# Designing against a phenylalanine in an ArsR/SmtB-family protein

A phenylalanine on a helix, with other nonpolar and hydroxyl-bearing side chains around it, gives a binder something to hold. A short walk away, the same surface turns polar and charged. A good design has to satisfy both parts.

The target is an ArsR/SmtB family transcription factor from Alphaproteobacteria. Members of this family are typically small DNA-binding repressors, many of which respond to metal ions.

Target sequence: MLNEAEILTVLTALSQETRLRIVRTLVSAFPEGIPAGRLARSVGRSPPTLTFHLRVLEQAGLVQSRREAQSIIYTAMPERLTSLGTGLMEGCCGGRPEFCSPGEPERDIHTVASVRCGTEAGS

The binder is a small helical protein of 88 residues.

Starting design: HPGVTLEEFRRLLREMLETIRDGNKPSPLLYARVPDAIEELVEREAEELLRDLREIAEEVAGEASPERRREILDFYRLAEAFIRDEQQ

Here is the predicted structure of the unmutated complex.
Amino acid sequence: MLNEAEILTVLTALSQETRLRIVRTLVSAFPEGIPAGRLARSVGRSPPTLTFHLRVLEQAGLVQSRREAQSIIYTAMPERLTSLGTGLMEGCCGGRPEFCSPGEPERDIHTVASVRCGTEAGS
Amino acid sequence: HPGVTLEEFRRLLREMLETIRDGNKPSPLLYARVPDAIEELVEREAEELLRDLREIAEEVAGEASPERRREILDFYRLAEAFIRDEQQ
Repeated sequence: MLNEAEILTVLTALSQETRLRIVRTLVSAFPEGIPAGRLARSVGRSPPTLTFHLRVLEQAGLVQSRREAQSIIYTAMPERLTSLGTGLMEGCCGGRPEFCSPGEPERDIHTVASVRCGTEAGS
Repeated sequence: HPGVTLEEFRRLLREMLETIRDGNKPSPLLYARVPDAIEELVEREAEELLRDLREIAEEVAGEASPERRREILDFYRLAEAFIRDEQQ
């Protein structure tokens, strides 16, 4: 569960157009991720601009990187986004979530591969 | 209303670099505010941003151990490249 400082951190990291676009792009490519060069082209930003924004997102726990051969691959961390939603909804309607959401697809919010995944690559 | 000012950028940058000099990790919020300040100022203030970046980085690096100096210079190069890219 994210505390209030962590919630503020994540919201601040997402409160910028390029960073939001990066996160949405990486979520759609989960779990494989995207090489840094391809990500720059997909988002429409130069490598220095992309690098600085990715550093912000990494510090907020929204993305991570790994080296594969001579490439750096960035992947989303969807559990961080789920935790943000859970944290924001804590105490919803005085602790009565039935008042806050008419449809409640809660059972799938923790498994990104099966929840509204736009990049399901089979299976 | 003007949002972020050059004075605010200088305060954020100094806090960032002094944290690095002291061997600590800047907070995630600070990491976000520096590039955001640059983006807000660069259209009209790019030369001033580059000057302030250089001056503050040199000052703080001069007070740092060799390994912290290297980290400050790495951040400086990233920030300089970012400013020049945003000028385009």

Nothing here has been tested at the bench: the structures and the outcomes are all model predictions.

## The patch around F52

The phenylalanine is the target's F52. In the starting model, the binder's P35 and L78 rest against it, along with F75 and F82. P35 sits on the binder's helix 2, the other three on helix 3.

At one end of helix 2, P28 and L29 cover the target's L8, T9, T12 and Q59, while Y31 lies against R55 and Q59. Farther along, D36 forms a salt bridge with R19, and E39 hydrogen-bonds to Q16 and H53. At the far end of helix 3, D85 hydrogen-bonds to S46 and T49, and E86 reaches T49 and R45.

Each round below tests one or more substitutions against the reference, meaning the best design so far.

## Helix 2 against L8 and T12

Start with L29I. The leucine touches L8 and T12 on the target. Should the isoleucine variant be considered a downgrade from the reference?

No, an upgrade, according to the prediction. I29 keeps L8 and T12 and adds T9, while the binder's Y31 gains contact with F52. The likely reason is that isoleucine is just as nonpolar as leucine but shaped differently, and that shape seems to suit this edge. I29 joins the reference.

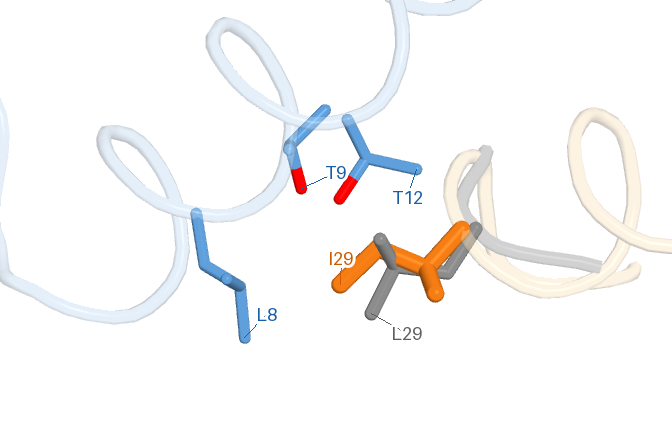
Close-up of L29I, with the old side chain in gray, the new one in orange, and the target's L8, T9 and T12 in blue. In every panel, a dashed line is a polar contact in that particular model; only those that persist from model to model count as bonds in the text.

## The polar ends and the S46–T49 corner

The next round combines E39K, L78H and D85Q. In the reference, E39 hydrogen-bonds to Q16 and H53, L78 covers T51, F52 and R55, and D85 hydrogen-bonds to S46 and T49. Will the target be bound less tightly?

Yes, far less tightly, the model predicts. None of the three new side chains is placed reliably enough to read its contacts. One plausible factor is the polar histidine ring beside F52, but with three changes at once, none can be singled out. The reference stays as it was.

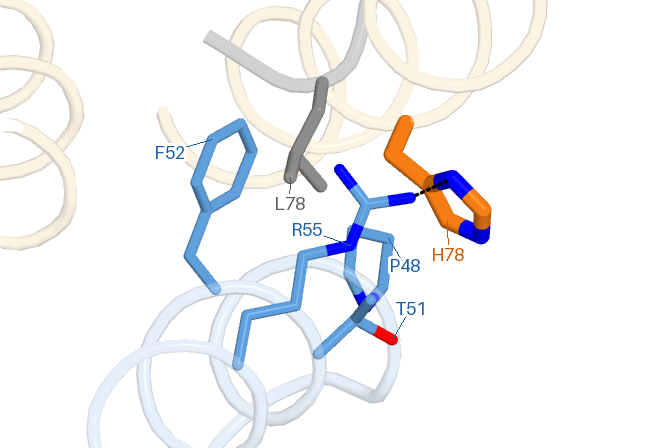
Close-up of L78H, with the target's P48, T51, F52 and R55 drawn.

What does A32G plus D85E do to affinity for the target? A32 only grazes T12, R19 and V56, while D85 holds its hydrogen bonds to S46 and T49.

It lowers predicted affinity by a large margin. G32 still brushes T12 and R19. E85 rests against S46, but both hydrogen bonds are gone. E39 picks up a salt bridge with R45, which evidently does not make up the difference. Glutamate has the same charge as aspartate but is longer, so its acid group may overshoot. The pairing with A32G leaves that unproven, and neither change is kept.

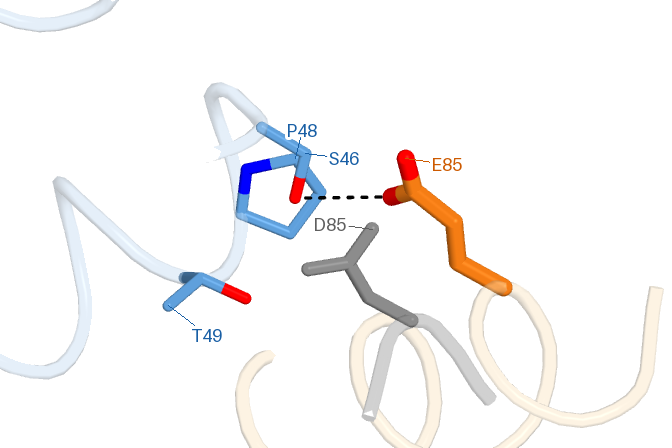
Close-up of D85E, with the target's S46, P48 and T49 drawn.

## Between R19 and F52

Quick sanity check on A32W, P35Q and L78I together: gain, loss or wash? A32 has only its light contacts, P35 rests on F52, and L78 covers T51, F52 and R55.

A loss, by the model's estimate, though not among the largest. W32 lies against T12, and I78 keeps all of its predecessor's contacts. Q35 leaves F52 for V56. Putting a polar side chain where a nonpolar one met F52 may contribute, but the trio cannot be pulled apart. The reference is unchanged.

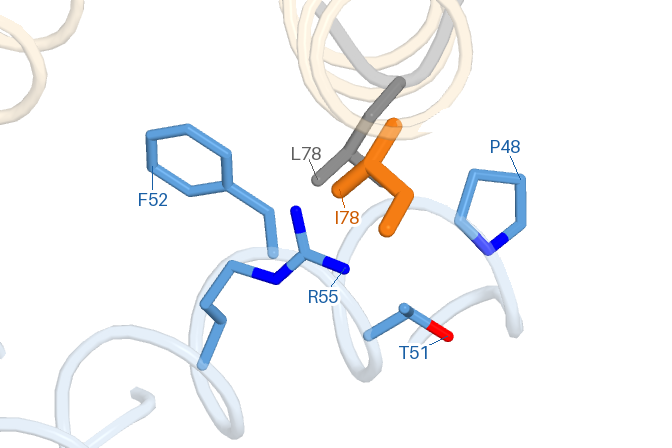
Close-up of L78I, with the target's P48, T51, F52 and R55 drawn.

D36E keeps the negative charge and adds one carbon of length. D36 is the residue that pairs with R19. Is the longer acid a downgrade from the reference?

Yes, a severe one, on the computed evidence. E36 loses the salt bridge and lies against T12 instead. E39 takes over the pairing with R19 but gives up its hydrogen bond to Q16. Since the charge is the same, the added length is the likely culprit. D36 stays.

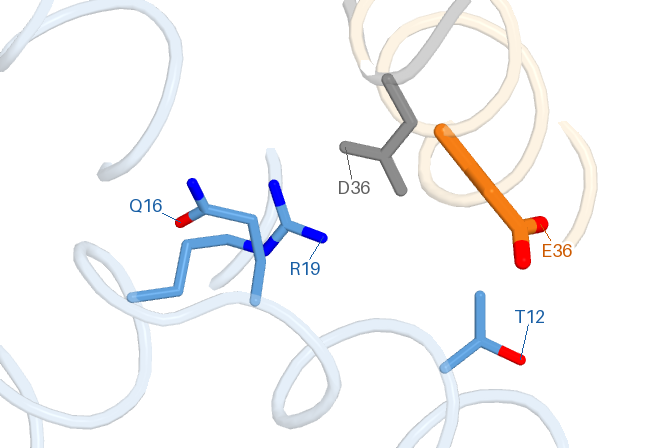
Close-up of D36E, with the target's T12, Q16 and R19 drawn.

Now L78A, on its own. The leucine spans T51, F52 and R55. Will the target be bound less tightly once it is trimmed to alanine?

Yes, much less tightly, in the prediction. A78 only skims F52 and R55 and no longer reaches T51. The binder's I38 and A79 move into contact with F52, but that does not rescue the design. The simplest inference is size: alanine is too small to cover this patch. L78 stays.

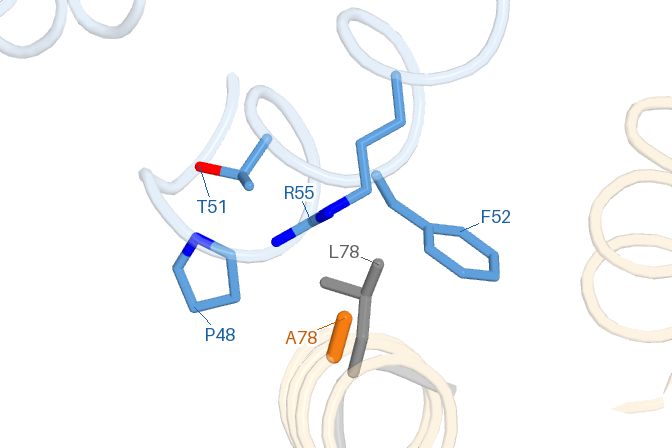
Close-up of L78A, with the target's P48, T51, F52 and R55 drawn.

D85E returns, this time with E86K. D85 hydrogen-bonds to S46 and T49. E86 hydrogen-bonds to T49 and forms a salt bridge with R45. What does the pair do to affinity?

It lowers it sharply, according to the model. E85 keeps both hydrogen bonds this time, while K86 merely brushes T49 and has lost R45. A lysine facing an arginine sets like charges near each other, which probably hurts, though the two substitutions were not tested separately. Neither is carried forward.

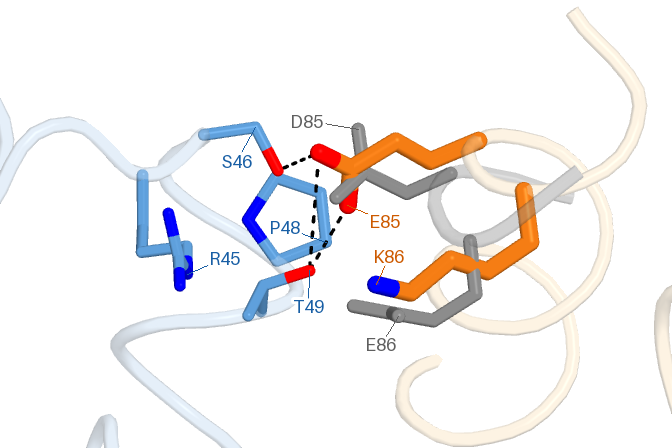
Close-up of D85E and E86K, with the target's R45, S46, P48 and T49 drawn.

## The Q16 edge and the outer faces

R33Q, E39L and D74E come next. Only E39 has settled contacts with the target, its hydrogen bonds to Q16 and H53. R33 and D74 have none. Gain, loss or wash?

A gain, the model predicts. L39 gives up the hydrogen bonds and rests against Q16. E74 now lightly touches R55, and Q33 still meets nothing. Perhaps a nonpolar side chain is easier to bury here than a charged one, but the gain belongs to the set of three. All three enter the reference.

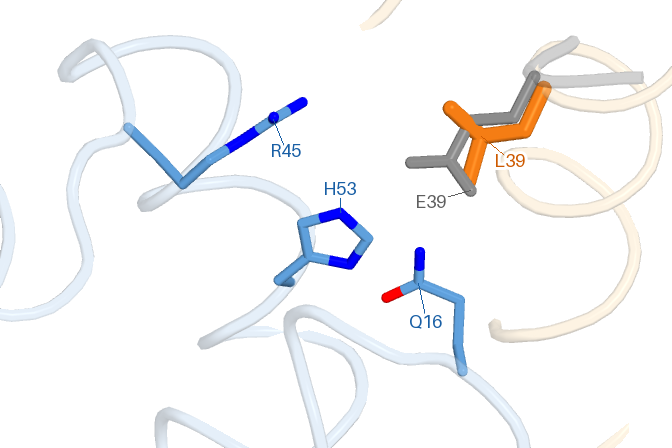
Close-up of E39L, with the target's Q16, R45 and H53 drawn.

E71Q removes a negative charge from a helix 3 residue that has no lasting contact with the target. Should we expect a downgrade from the reference?

Yes, and a large one, in the model's view. Q71 touches nothing on the target either. Elsewhere, Y31 loses F52 and E86 loses its hydrogen bond to T49. Those are indirect changes, and the contacts do not show why position 71 would cause them. E71 stays.

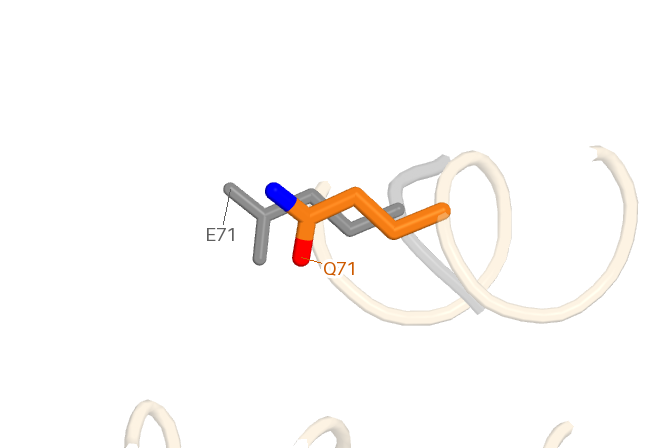
Close-up of E71Q, where no target residue is close enough to be drawn.

L12V and L39V shorten two leucines. L12, on helix 1, does not touch the target, while L39 rests against Q16. Will binding be less tight?

Yes, less tight, by prediction. V39 no longer has a lasting contact with the target, and V12 has none either. A32 gains V56, which is not enough to compensate. Valine is shorter than leucine and may simply fall short of Q16, though L12V could share the blame. Both leucines stay.

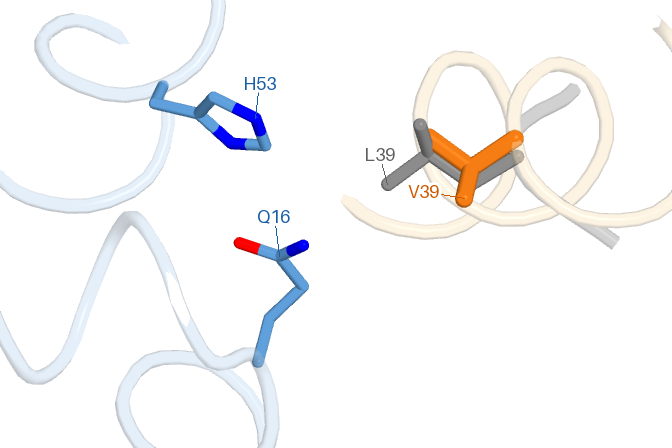
Close-up of L39V, with the target's Q16 and H53 drawn.

## Position 78 and its neighbors

S65G and L78M go in together. S65 sits in a loop away from the target, and L78 covers T51, F52 and R55. What happens to affinity?

It rises, according to the prediction. M78 holds the same three residues, G65 touches nothing, and Y31 loses its contact with F52. The contact list therefore does not explain the gain. Methionine is nonpolar and flexible, which may help it settle against F52, but S65G could matter too. Both join the reference.

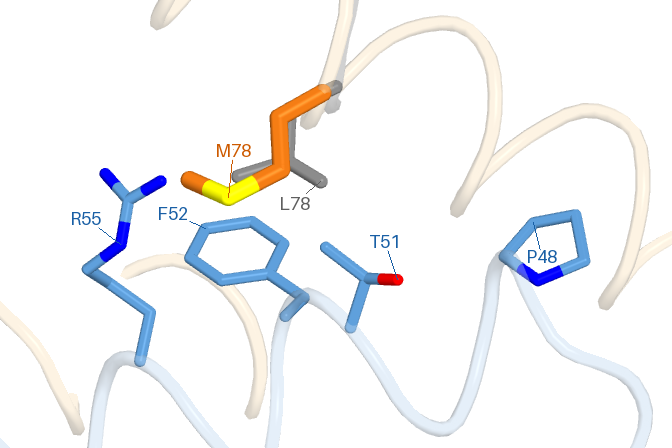
Close-up of L78M, with the target's P48, T51, F52 and R55 drawn.

L12M, P35G and M78L form the next set. L12 is still off the interface, P35 rests on F52, and M78 covers T51, F52 and R55. Gain, loss or wash?

A wash, as far as the model can tell. L78 keeps the methionine's contacts, while G35 only grazes F52. Y31 gains V56, and F82 loses H53. Small effects may be canceling out, but the set does not reveal which. The reference stands.

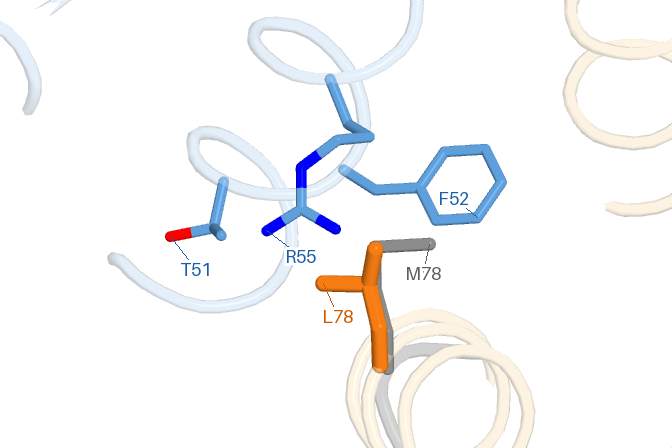
Close-up of M78L, with the target's T51, F52 and R55 drawn.

K25R, M78L and E86L follow. K25 lightly touches Q59, M78 covers its usual three residues, and E86 hydrogen-bonds to T49. Is this a downgrade?

Yes, a steep one, the model suggests. R25 and L78 keep their predecessors' contacts. L86 only brushes T49, and I29 loses T12. Leucine's side chain cannot hydrogen-bond, so the lost link to T49 is a reasonable suspect, though not an isolated one. None of the three is kept.

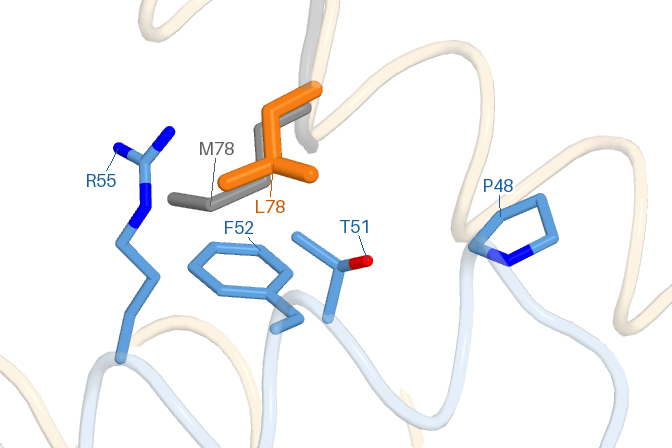
Close-up of M78L, with the target's P48, T51, F52 and R55 drawn.

## Helix 2, on and off the interface

E58G changes a helix 2 residue with no lasting target contact. Will the target be bound less tightly?

No, about equally tightly, in the prediction. G58 touches nothing on the target either, which fits the flat result. Glycine often loosens helices, but no cost appears here. The reference keeps E58.

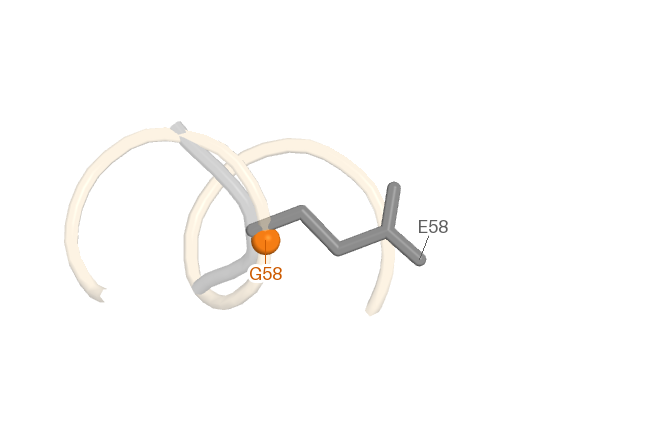
Close-up of E58G, where no target residue is close enough to be drawn.

P35G now stands alone. The proline rests on F52. What does losing its ring do to affinity?

It lowers it, the model predicts. G35 barely reaches F52, and F82 loses H53. With no side chain, glycine offers F52 little to meet, which is the likely reason. The same substitution came out level when L12M and M78L accompanied it, so its cost may depend on its surroundings. P35 stays.

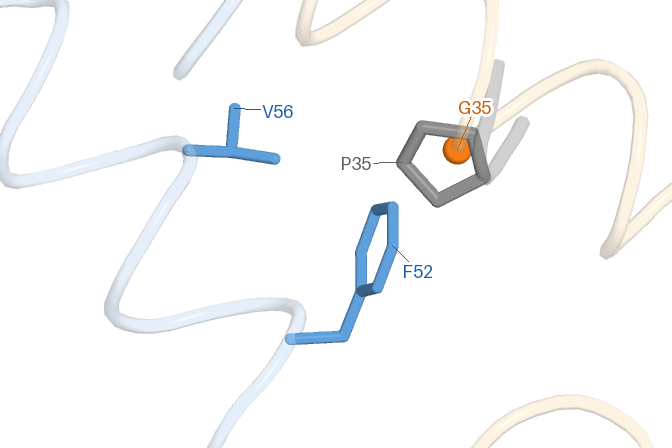
Close-up of P35G, with the target's F52 and V56 drawn.

D36E gets a second hearing, now in the improved reference. D36 still pairs with R19. Gain, loss or wash?

A heavy loss, by the model's reckoning. This time E36 keeps the salt bridge, so a missing charge pair cannot be the whole story. The extra length remains the common factor, perhaps through a poorer fit, but the contacts do not show how. D36 stays again.

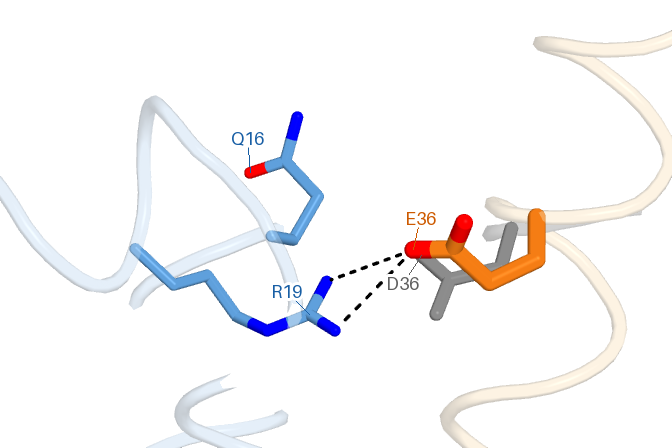
Close-up of D36E, with the target's Q16 and R19 drawn.

E45H replaces an acid with an imidazole ring at a helix 2 position that has no lasting contact with the target. Is it a downgrade?

No, essentially a lateral move, on the computed evidence. H45 does not meet the target either, so there is little at the interface to change. The reference keeps E45.

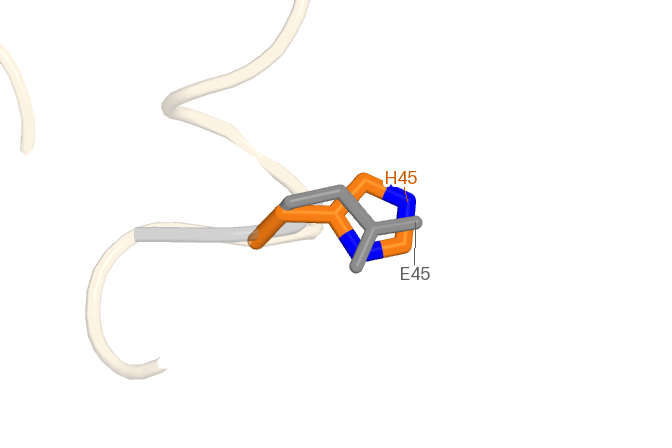
Close-up of E45H, where no target residue is close enough to be drawn.

P35L offers F52 a larger nonpolar side chain than proline. Will the target be bound less tightly?

Yes, far less tightly, the model predicts. L35 touches F52 and also reaches V56, yet neighboring contacts disappear: I29 loses T12, M78 loses T51, and F82 loses H53. The added bulk may disturb the residues around it, so a contact gained locally is not a benefit overall. P35 stays.

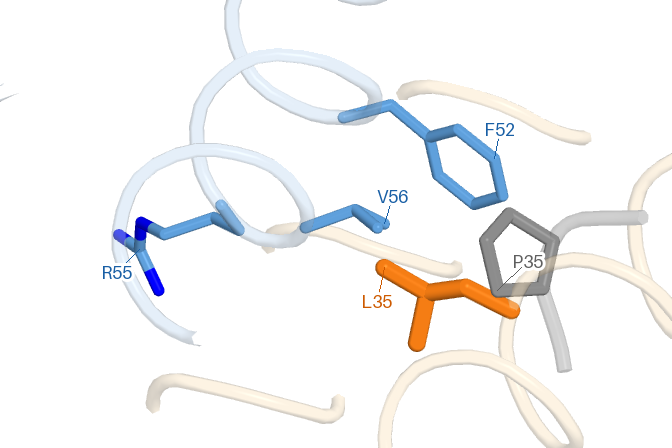
Close-up of P35L, with the target's F52, R55 and V56 drawn.

E58G and M78L are paired next. E58 is off the interface, and M78 covers T51, F52 and R55. What does the pair do to affinity?

It lowers it, in the model's estimate. L78 keeps the same three contacts, Y31 gains F52 and V56, and E74 forms a salt bridge with R55. Against that, I29 loses T12, F82 loses H53, and D85 loses P48. E58G alone was neutral, so M78L is the likelier cause, although the two could act together. Neither is adopted.

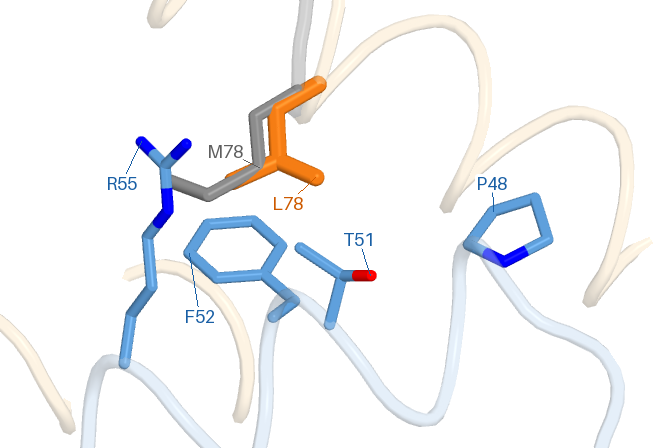
Close-up of M78L, with the target's P48, T51, F52 and R55 drawn.

## The best design, and what this target wants

The best design overall is the reference that emerged from the round with S65G and L78M. It differs from the start by L29I, R33Q, E39L, S65G, D74E and L78M, and it is predicted to bind far better than the starting design. Whether it binds in reality is unknown.

Final design: HPGVTLEEFRRLLREMLETIRDGNKPSPILYAQVPDAILELVEREAEELLRDLREIAEEVAGEAGPERRREILEFYRMAEAFIRDEQQ

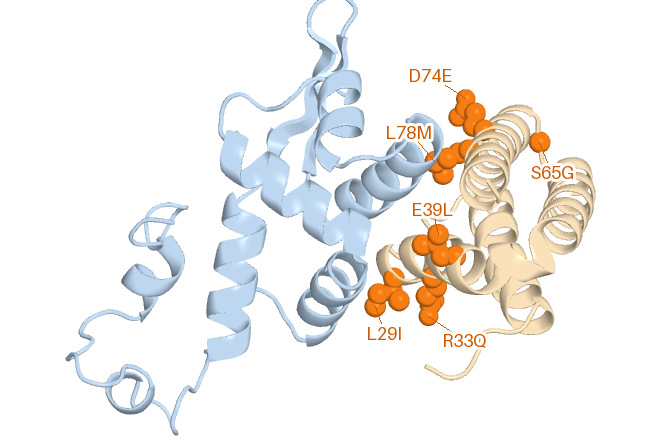
The whole final complex, with the target in pale blue, the binder in pale orange, and the side chains that differ from the start as orange spheres.

Around F52, the predictions favor nonpolar side chains of the right size. Position 78 wants a long one: alanine alone was far worse, and methionine has a tentative edge over leucine. Position 35 wants proline, since glycine alone was worse and leucine alone much worse. F75 and F82 also meet F52, but neither was ever varied.

Along L8, T9 and T12, isoleucine at position 29 is favored over leucine. Near Q16, leucine at position 39 appears in a better design and valine in a worse one, both alongside other changes.

For R19, the predictions favor aspartate at position 36. Glutamate was far worse both times, even with its salt bridge intact, so the right charge is not enough. At the S46–T49 corner, they favor keeping D85 and E86. Every set that altered either one did much worse, though no round isolated them.

Finally, a residue away from the interface is not automatically free to change. E45H and E58G were neutral, but E71Q was predicted to be very costly, for reasons the contacts do not reveal.